Scientist: The target is a STAS domain-containing protein, with this sequence: MKIEKTLEGKTLTVKLDGRLDTNTTPKVEEELKEILPGVEDLVLDFGDLKYISSAGLRLILSTQKTMNQQGSLVIRNVNDMVMEIFETTGFDDVLTIE

The starting antibody Fv is: VH: EVQLLESGGGLVQPGGSLRLSCAASGFTFSSYDMSWVRQAPGKGLEWVSSIRVKNGSIYYADSVKGRFTISRDNSKNTLYLQMNSLRAEDTAVYYCARINNNIFDEENAESVWGQGTTVTVSS VL: QAVLTQPASLSASPGASASLTCTLRSGLRVRNYNIYWYQQKPGSPPQYLLRYFDDYNKQQGSGVPSRFSGSKDASANAGILLISGLQSEDEADYYCMILHRKLIVFGGGTKLTVL

This is the structural model for those sequences.
């Protein structure tokens, strides 16, 4: 899992490259925890995200709850497979996906 | 206790109309997608229509599109199905259902079904 | 091609196990789907049994015995309902269901006979 971060003002873009699963989620969670304070607009770029498990979905949900308190969360570049997972699990109802 | 209670079924001639109602209780009705599912005699379950909370999106099975209209009244905790241009193949038990797709909503994860109301379309 | 395929019938002896399959059509991957299972007895509405997405996200219906469990067989592209320790009251119709492209889709159902 590669994690790329770009901060422009109060907008943080985090690009995830690889798989968001039980093995990789703890590191992503730790890095988000360190950088989210003060961020008003969070963009998660899934352009190179190949898979997401229920552990990954749980992290995205907790991140959305955090951003509900301090700004906004947008998920971008979701591929057809990940979008299908979002739709079958109800996440498309709680996430902003562009 | 979550309950769904359908009403409005009956005998109707082909080409006729019926309106089904589903009274909901025991949960925050306005927060959940609602669906109609039917079962013809001796046959399996067939999804008919859903109304989603998000954006009020409405979906129909191809077999009923243009003839049936799903709606909800959140102030009365009631789901409706207006059925027009009824055909013999619409003969079925019609179930009201709350089917929750959100895998992290553990408190309301169970699907809830009513007892059904029978529609018979016959000359 | 049907979206979900279930065998029409299955028989098993009391005390044995029954494995009910729900096969997704070619082009769909069972790994991506939340699989719901329902039991229906004659004259009654369907009863929710369980849902299964993966081992970390699954849910057993209230009052459903632990001898009912869900899983997936990726090589068969199928959801699985396992009923162990079969009892006569398990004789029923069993339906699987998924949400596919925002539409609810049921399998054709399996009639389980306990001999």
């Amino acid at each position: 899992m590669k994690i790329e971060k770009t901060l422009e003002g109060k907008t943080l873009t985090v690009k995830l490259d690889g798989r968001l699963d039980t093995n990789t989620t703890p590191k992503v969670e730790e890095e988000l925890k360190e950088i989210l304070p003060g961020v008003e607009d969070l963009v998660l770029d899934f352009g190179d995200l190949k898979y997401i498990s229920s552990a990954g979905l749980r992290l995205i949900l907790s991140t959305q709850k955090t951003m509900n308190q301090q700004g906004s969360l947008v998920i971008r570049n979701v591929n057809d497979m990940v979008m299908e997972i979002f739709e079958t699990t109800g996440f498309d109802d709680v996430l902003t996906i562009e | 206790e979550v309950q769904l209670l359908e009403s409005g079924g009956g005998l109707v001639q082909p080409g006729g109309s019926l309106r089904l109602s589903c009274a909901a209780s025991g949960f925050t009705f306005s927060s959940y997608d609602m669906s109609w599912v039917r079962q013809a005699p001796g046959k399996g379950l067939e999804w008919v229509s859903s109304i989603r909370v998000k954006n009020g999106s409405i979906y129909y099975a191809d077999s009923v599109k243009g003839r049936f209209t799903i709606s909800r009244d959140n102030s009365k905790n009631t789901l409706y199905l207006q059925m027009n241009s009824l055909r013999a193949e619409d003969t079925a038990v019609y179930y009201c259902a709350r089917i929750n797709n959100n895998i992290f909503d553990e408190e309301n994860a169970e699907s809830v079904w009513g007892q059904g109301t029978t529609v018979t379309v016959s000359s | 091609q049907a979206v979900l395929t279930q065998p029409a019938s299955l028989s098993a002896s009391p005390g044995a196990s029954a494995s009910l399959t729900c096969t997704l059509r070619s082009g769909l991957r069972v790994r991506n789907y939340n699989i719901y299972w329902y039991q229906q007895k004659p004259g009654s509405p369907p009863q929710y049994l369980l849902r299964y997405f993966d081992d970390y996200n699954k849910q057993q219906g209230s009052g459903v015995p632990s001898r009912f469990s869900g899983s997936k067989d990726a090589s068969a592209n199928a959801g699985i309902l396992l009923i162990s320790g079969l009892q006569s009251e398990d004789e029923a119709d069993y339906y699987c269901m998924i949400l596919h492209r925002k539409l609810i889709v049921f399998g054709g159902g399996t009639k389980l006979t306990v001999l």

All structures and binding outcomes here are computed predictions, not assay measurements.

The first candidate combines L:N32A and L:Y56S, numbered sequentially along each chain, with H: for heavy, L: for light and no prefix for the target. What happens?

Colleague: L:Asn32 in CDR-L1 rests against Met81 and Ile85 and hydrogen-bonds to Glu84, while L:Tyr56 in CDR-L2 grazes Ser54. The candidate is expected to be a much stronger binder and becomes the baseline. L:Ala32 touches Glu84, and L:Ser56 still grazes Ser54. Elsewhere, L:Arg29 reaches Met81 and L:Lys102 gains a salt bridge to Asp92. The loops may settle better, though neither edit can be credited alone.

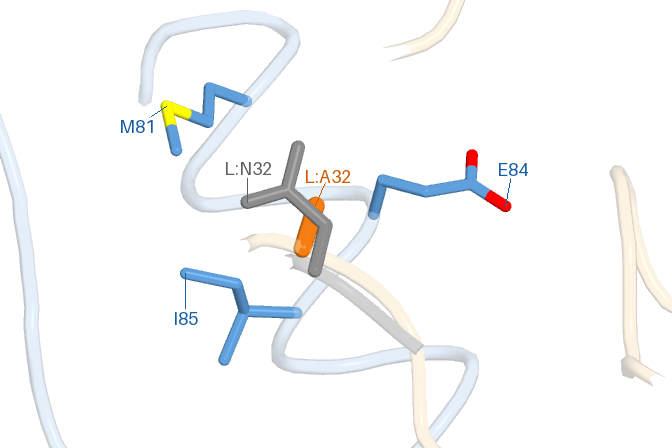
L:N32A near Met81, Glu84 and Ile85, with the old side chain gray, the new one orange and target residues blue. Here and below, any dashes link polar atoms that lie close in one sampled model; some don't hold up in repeat predictions, and the text doesn't count them.

Scientist: What about L:F53T?

Colleague: L:Phe53 in CDR-L2 lies against Ser54, Leu57, Ile85 and Thr89. The edit is predicted to be neutral, so the baseline stays. Threonine makes no lasting contact, but new contacts from L:Ala32 and L:Tyr33 to Thr88 may compensate.

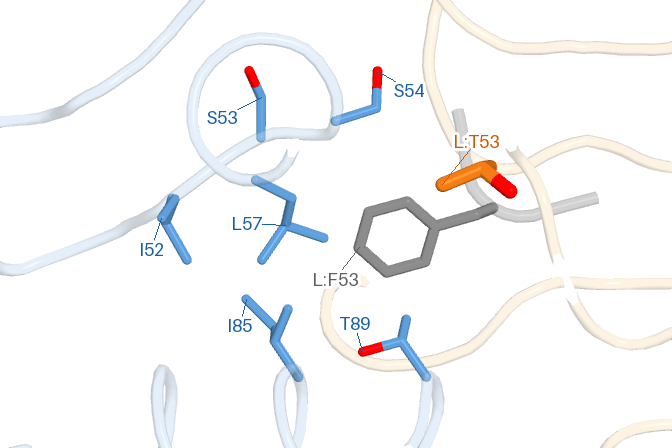
L:F53T with Ser54, Leu57, Ile85 and Thr89.

Scientist: And H:F104N?

Colleague: H:Phe104 in CDR-H3 nestles among Leu57, Arg58, Leu61 and Phe91. This edit is predicted to weaken binding greatly. Asparagine keeps only the Leu61 contact, and is probably too small and polar for this largely hydrophobic patch.

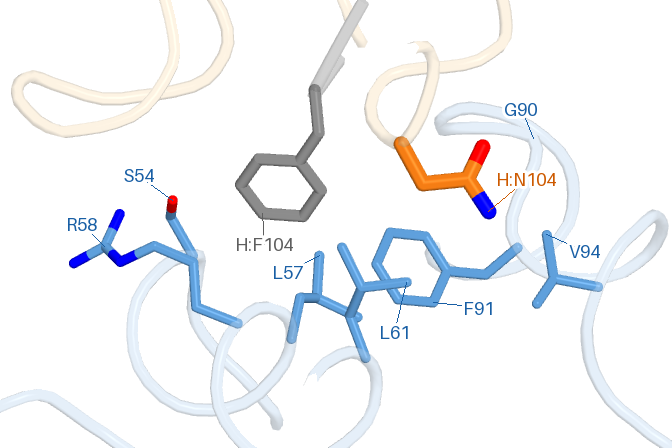
H:F104N with Leu57, Arg58, Leu61 and Phe91.

Scientist: How does L:S56F fare?

Colleague: L:Ser56 only brushes Ser54. The candidate matches the baseline in silico and is not kept. Phenylalanine reaches Thr22, a contact that apparently adds little.

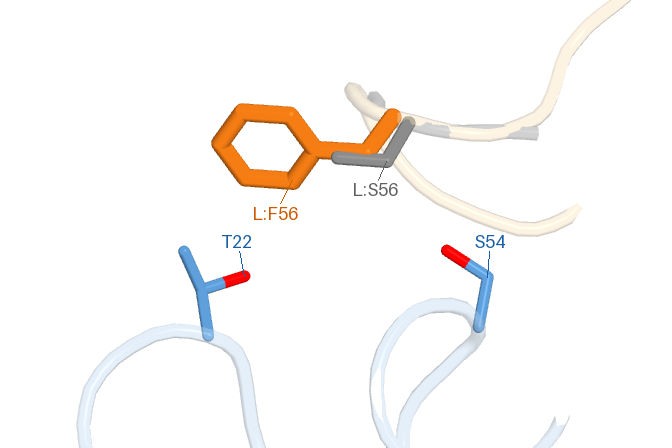
L:S56F beside Thr22 and Ser54.

Scientist: What does L:F53G do?

Colleague: It removes the side chain that meets Ser54, Leu57, Ile85 and Thr89. A much weaker binder is expected, and no reliable bound arrangement emerges. Since threonine is tolerated, losing the ring is an unlikely explanation by itself. Glycine may make the loop too flexible.

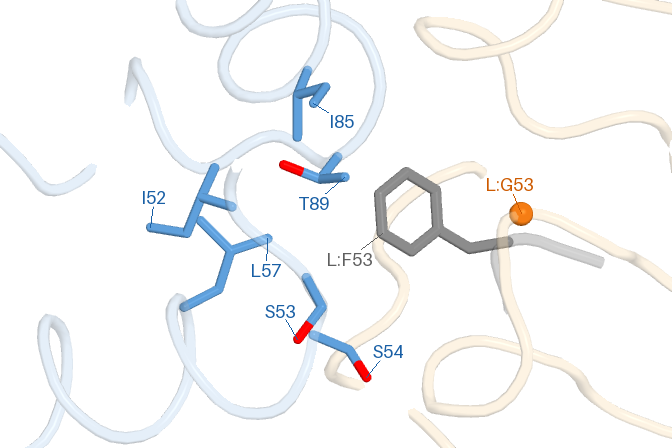
L:F53G with Ser54, Leu57, Ile85 and Thr89.

Scientist: And L:R31W, in CDR-L1?

Colleague: L:Arg31 sits near Arg19, another positive charge. The edit is predicted to be strongly deleterious. The binding geometry becomes uncertain, so contacts cannot explain why. Tryptophan may be too bulky here, outweighing any relief from charge repulsion.

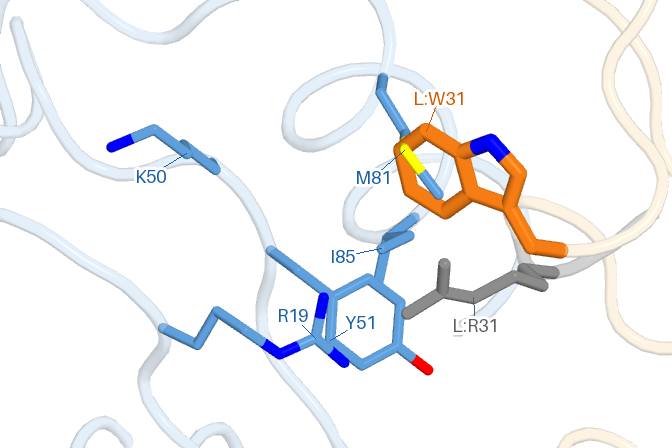
L:R31W overlaid on the baseline's pose, near Arg19 and Tyr51.

Scientist: What about L:D54E together with L:K102S?

Colleague: L:Asp54 in CDR-L2 hydrogen-bonds to the backbone and side chain of the target's Ser54. L:Lys102 in CDR-L3 touches Glu87 and forms a salt bridge with Asp92. The pair underperforms in silico. Glutamate keeps both hydrogen bonds, whereas serine hardly reaches either acidic residue. The lost salt bridge is a plausible cause, but the longer glutamate could also contribute.

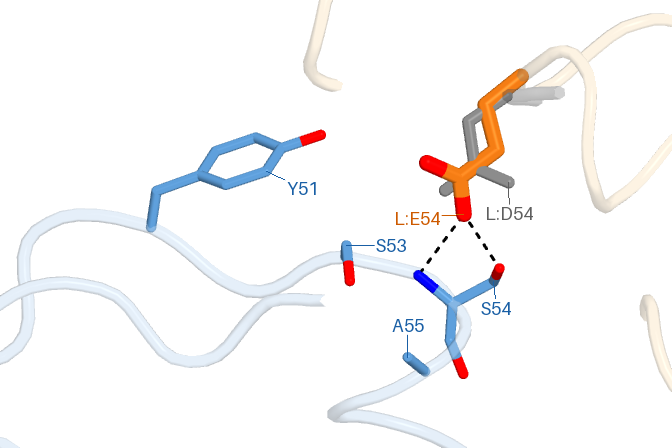
L:D54E beside the target's Ser53, Ser54 and Ala55.

Scientist: And L:R29I with L:A32H?

Colleague: In CDR-L1, L:Arg29 leans on Met81 and L:Ala32 on Glu84. Together the edits are predicted to weaken binding. Isoleucine loses hold of the target, while histidine contacts Met81 and Ile85 and hydrogen-bonds to Glu84, as the starting asparagine does. L:Asn34 also loses its packing against Thr88. Either edit could be responsible.

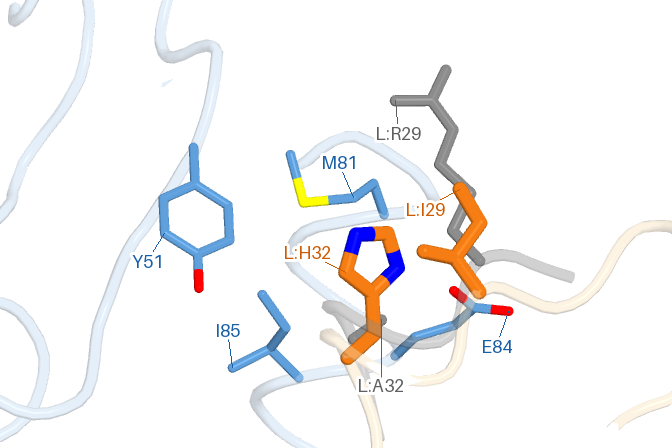
L:R29I and L:A32H with Met81, Glu84 and Ile85.

Scientist: What happens with L:N34L?

Colleague: L:Asn34, also in CDR-L1, sits against Thr88 and hydrogen-bonds to it through its own backbone. The edit is predicted to be beneficial and joins the baseline. Leucine makes the same contacts, so they don't explain the gain. Perhaps a nonpolar side chain costs less to bury there than an amide.

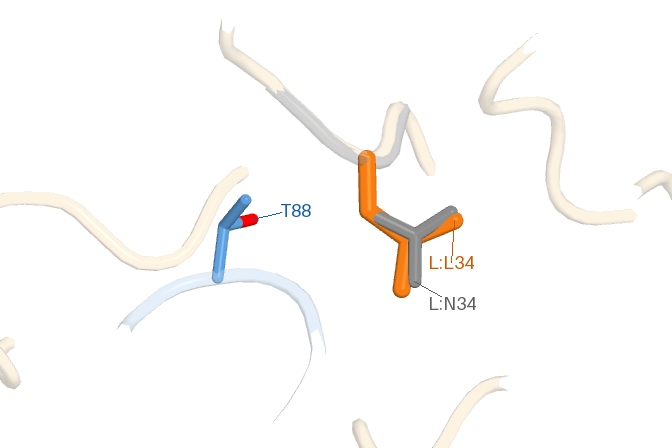
L:N34L beside Thr88.

Scientist: How about L:A32P?

Colleague: In this baseline, L:Ala32 touches Met81. Predicted binding is about the same, so alanine stays. Proline touches Glu84 and Ile85 as well, without evident benefit. Either compact, nonpolar residue seems to fit against this helix.

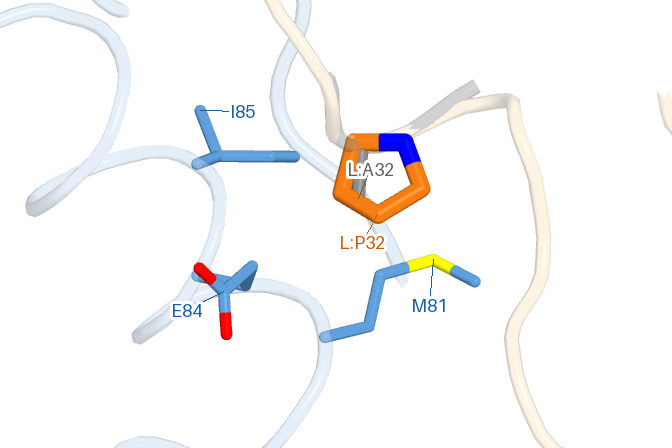
L:A32P with Met81, Glu84 and Ile85.

Scientist: And H:N101L, in CDR-H3?

Colleague: H:Asn101 hydrogen-bonds to the backbone of Glu87. The candidate underperforms badly in silico. Leucine's side chain cannot make that bond. A backbone hydrogen bond to Gly90 appears, but L:Leu34 loses its own to Thr88. The amide probably helps position the loop.

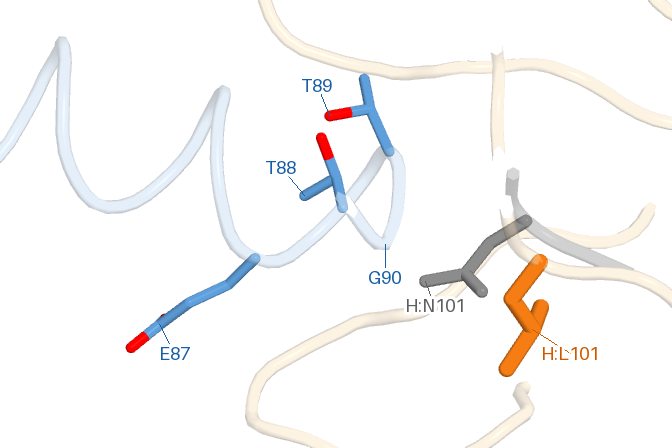
H:N101L with Glu87, Thr88 and Gly90.

Scientist: What about H:N101I?

Colleague: It replaces the same asparagine bonded to Glu87, and is expected to give a far weaker binder. Isoleucine only skims Thr89 and Gly90, and a new salt bridge between H:Glu106 and Arg58 does not make up the difference. Both hydrophobic replacements point to a need for the polar side chain.

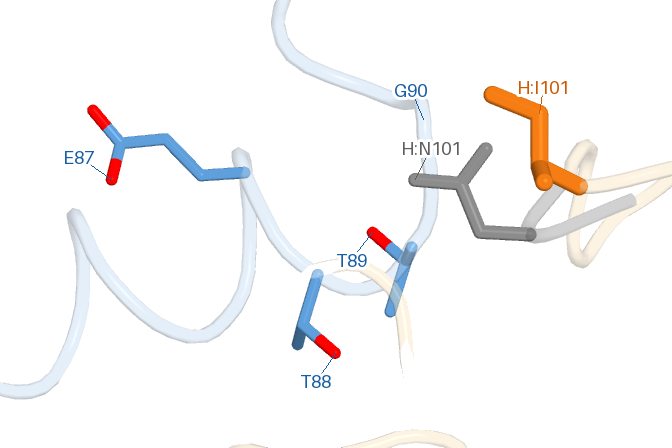
H:N101I with Glu87, Thr89 and Gly90.

Scientist: How does L:N57A compare?

Colleague: L:Asn57 in CDR-L2 presses against Ser54. The edit is predicted to strengthen binding and is carried into the baseline. Alanine scarcely meets Ser54, while the backbone of neighboring L:Ser56 gains a hydrogen bond to Arg58. Trimming the side chain may let the loop sit more comfortably against the helix.

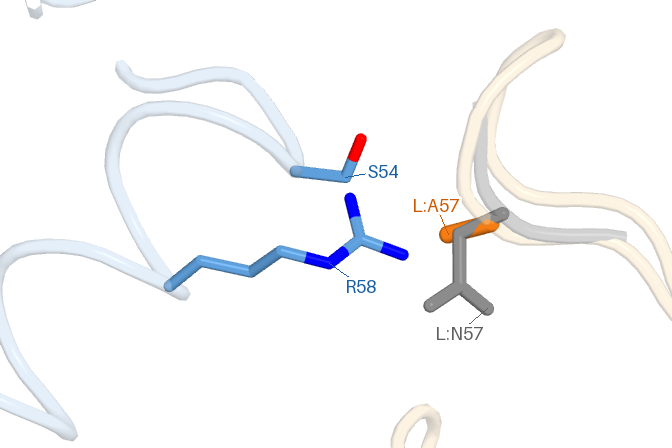
L:N57A beside Ser54 and Arg58.

Scientist: And H:N102L?

Colleague: H:Asn102 in CDR-H3 has only a glancing contact with Thr89. The edit is predicted to be neutral and is not kept. Leucine meets Gly90 and H:Phe104 reaches Ser54, but this extra packing seems to matter little.

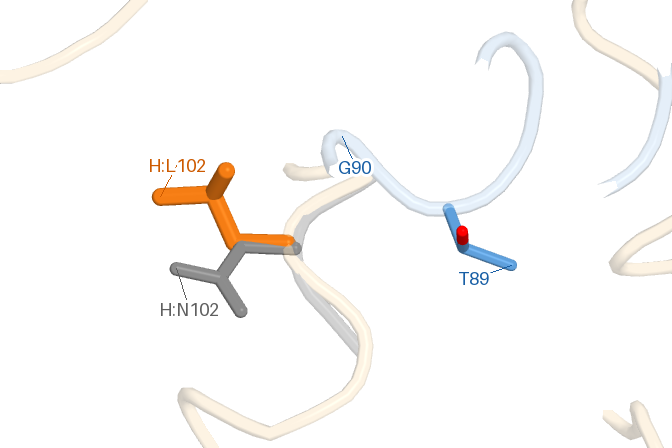
H:N102L beside Thr89 and Gly90.

Scientist: What does L:D54L do?

Colleague: L:Asp54 holds the target's Ser54 through two hydrogen bonds. The edit is predicted to weaken binding sharply, leaving no dependable pose to inspect. Leucine's side chain cannot accept hydrogen bonds as aspartate and glutamate do, so a polar anchor is probably lost.

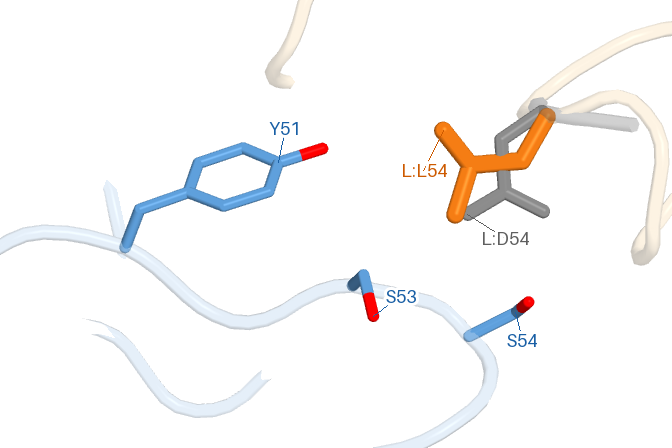
L:D54L overlaid on the baseline's pose, near the target's Tyr51, Ser53 and Ser54.

Scientist: And L:S56R?

Colleague: L:Ser56 bonds to Arg58 through its own backbone. The candidate is on a par with the baseline in silico, so serine stays. Arginine keeps that bond and adds contact with Thr22. As with phenylalanine, the choice of side chain seems unimportant here.

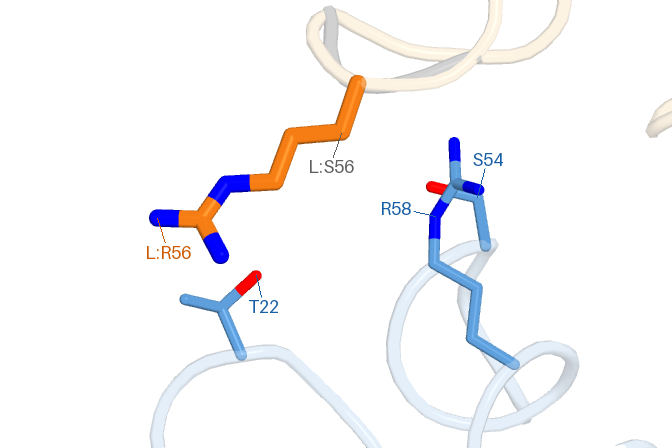
L:S56R with Thr22, Ser54 and Arg58.

Scientist: Which design comes out best overall?

Colleague: The one carrying L:N32A, L:N34L, L:Y56S and L:N57A, which is expected to be a much stronger binder than the start and has a confidently predicted interface. Its sequence is: VH: EVQLLESGGGLVQPGGSLRLSCAASGFTFSSYDMSWVRQAPGKGLEWVSSIRVKNGSIYYADSVKGRFTISRDNSKNTLYLQMNSLRAEDTAVYYCARINNNIFDEENAESVWGQGTTVTVSS VL: QAVLTQPASLSASPGASASLTCTLRSGLRVRAYLIYWYQQKPGSPPQYLLRYFDDSAKQQGSGVPSRFSGSKDASANAGILLISGLQSEDEADYYCMILHRKLIVFGGGTKLTVL

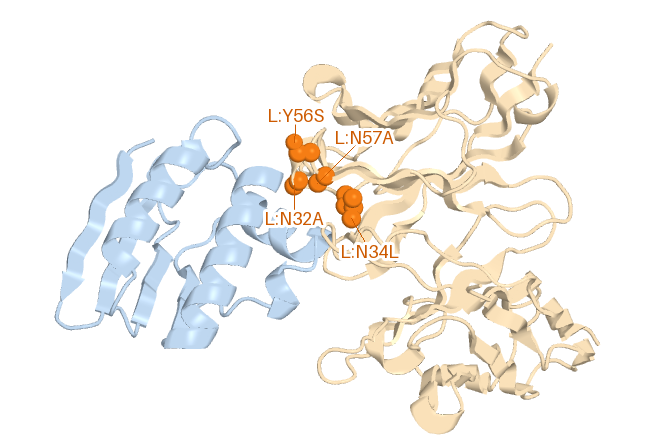
The whole final complex, with the target pale blue, the binder pale orange and side chains that differ from the start as orange spheres.

Scientist: So what does this target want from a binder?

Colleague: The predictions favor a large hydrophobic side chain, H:Phe104, against Leu57, Leu61 and Phe91, supported by two polar anchors: the H:Asn101 amide on the Glu87 backbone and the L:Asp54 carboxylate on Ser54. Positive residues complement the acidic patch, with L:Lys102 at Asp92 and H:Arg52 and H:Lys54 at Asp93, though no candidate isolates their contributions.

Around these, the predictions favor leucine at L:34 and alanine at L:57. Alanine or proline fits at L:32, while L:56 and H:102 tolerate larger side chains without gain.

They argue against making the polar anchors hydrophobic, putting a small polar residue at H:104, or placing glycine at L:53 or tryptophan at L:31. Extra contacts alone do not reliably improve predicted binding.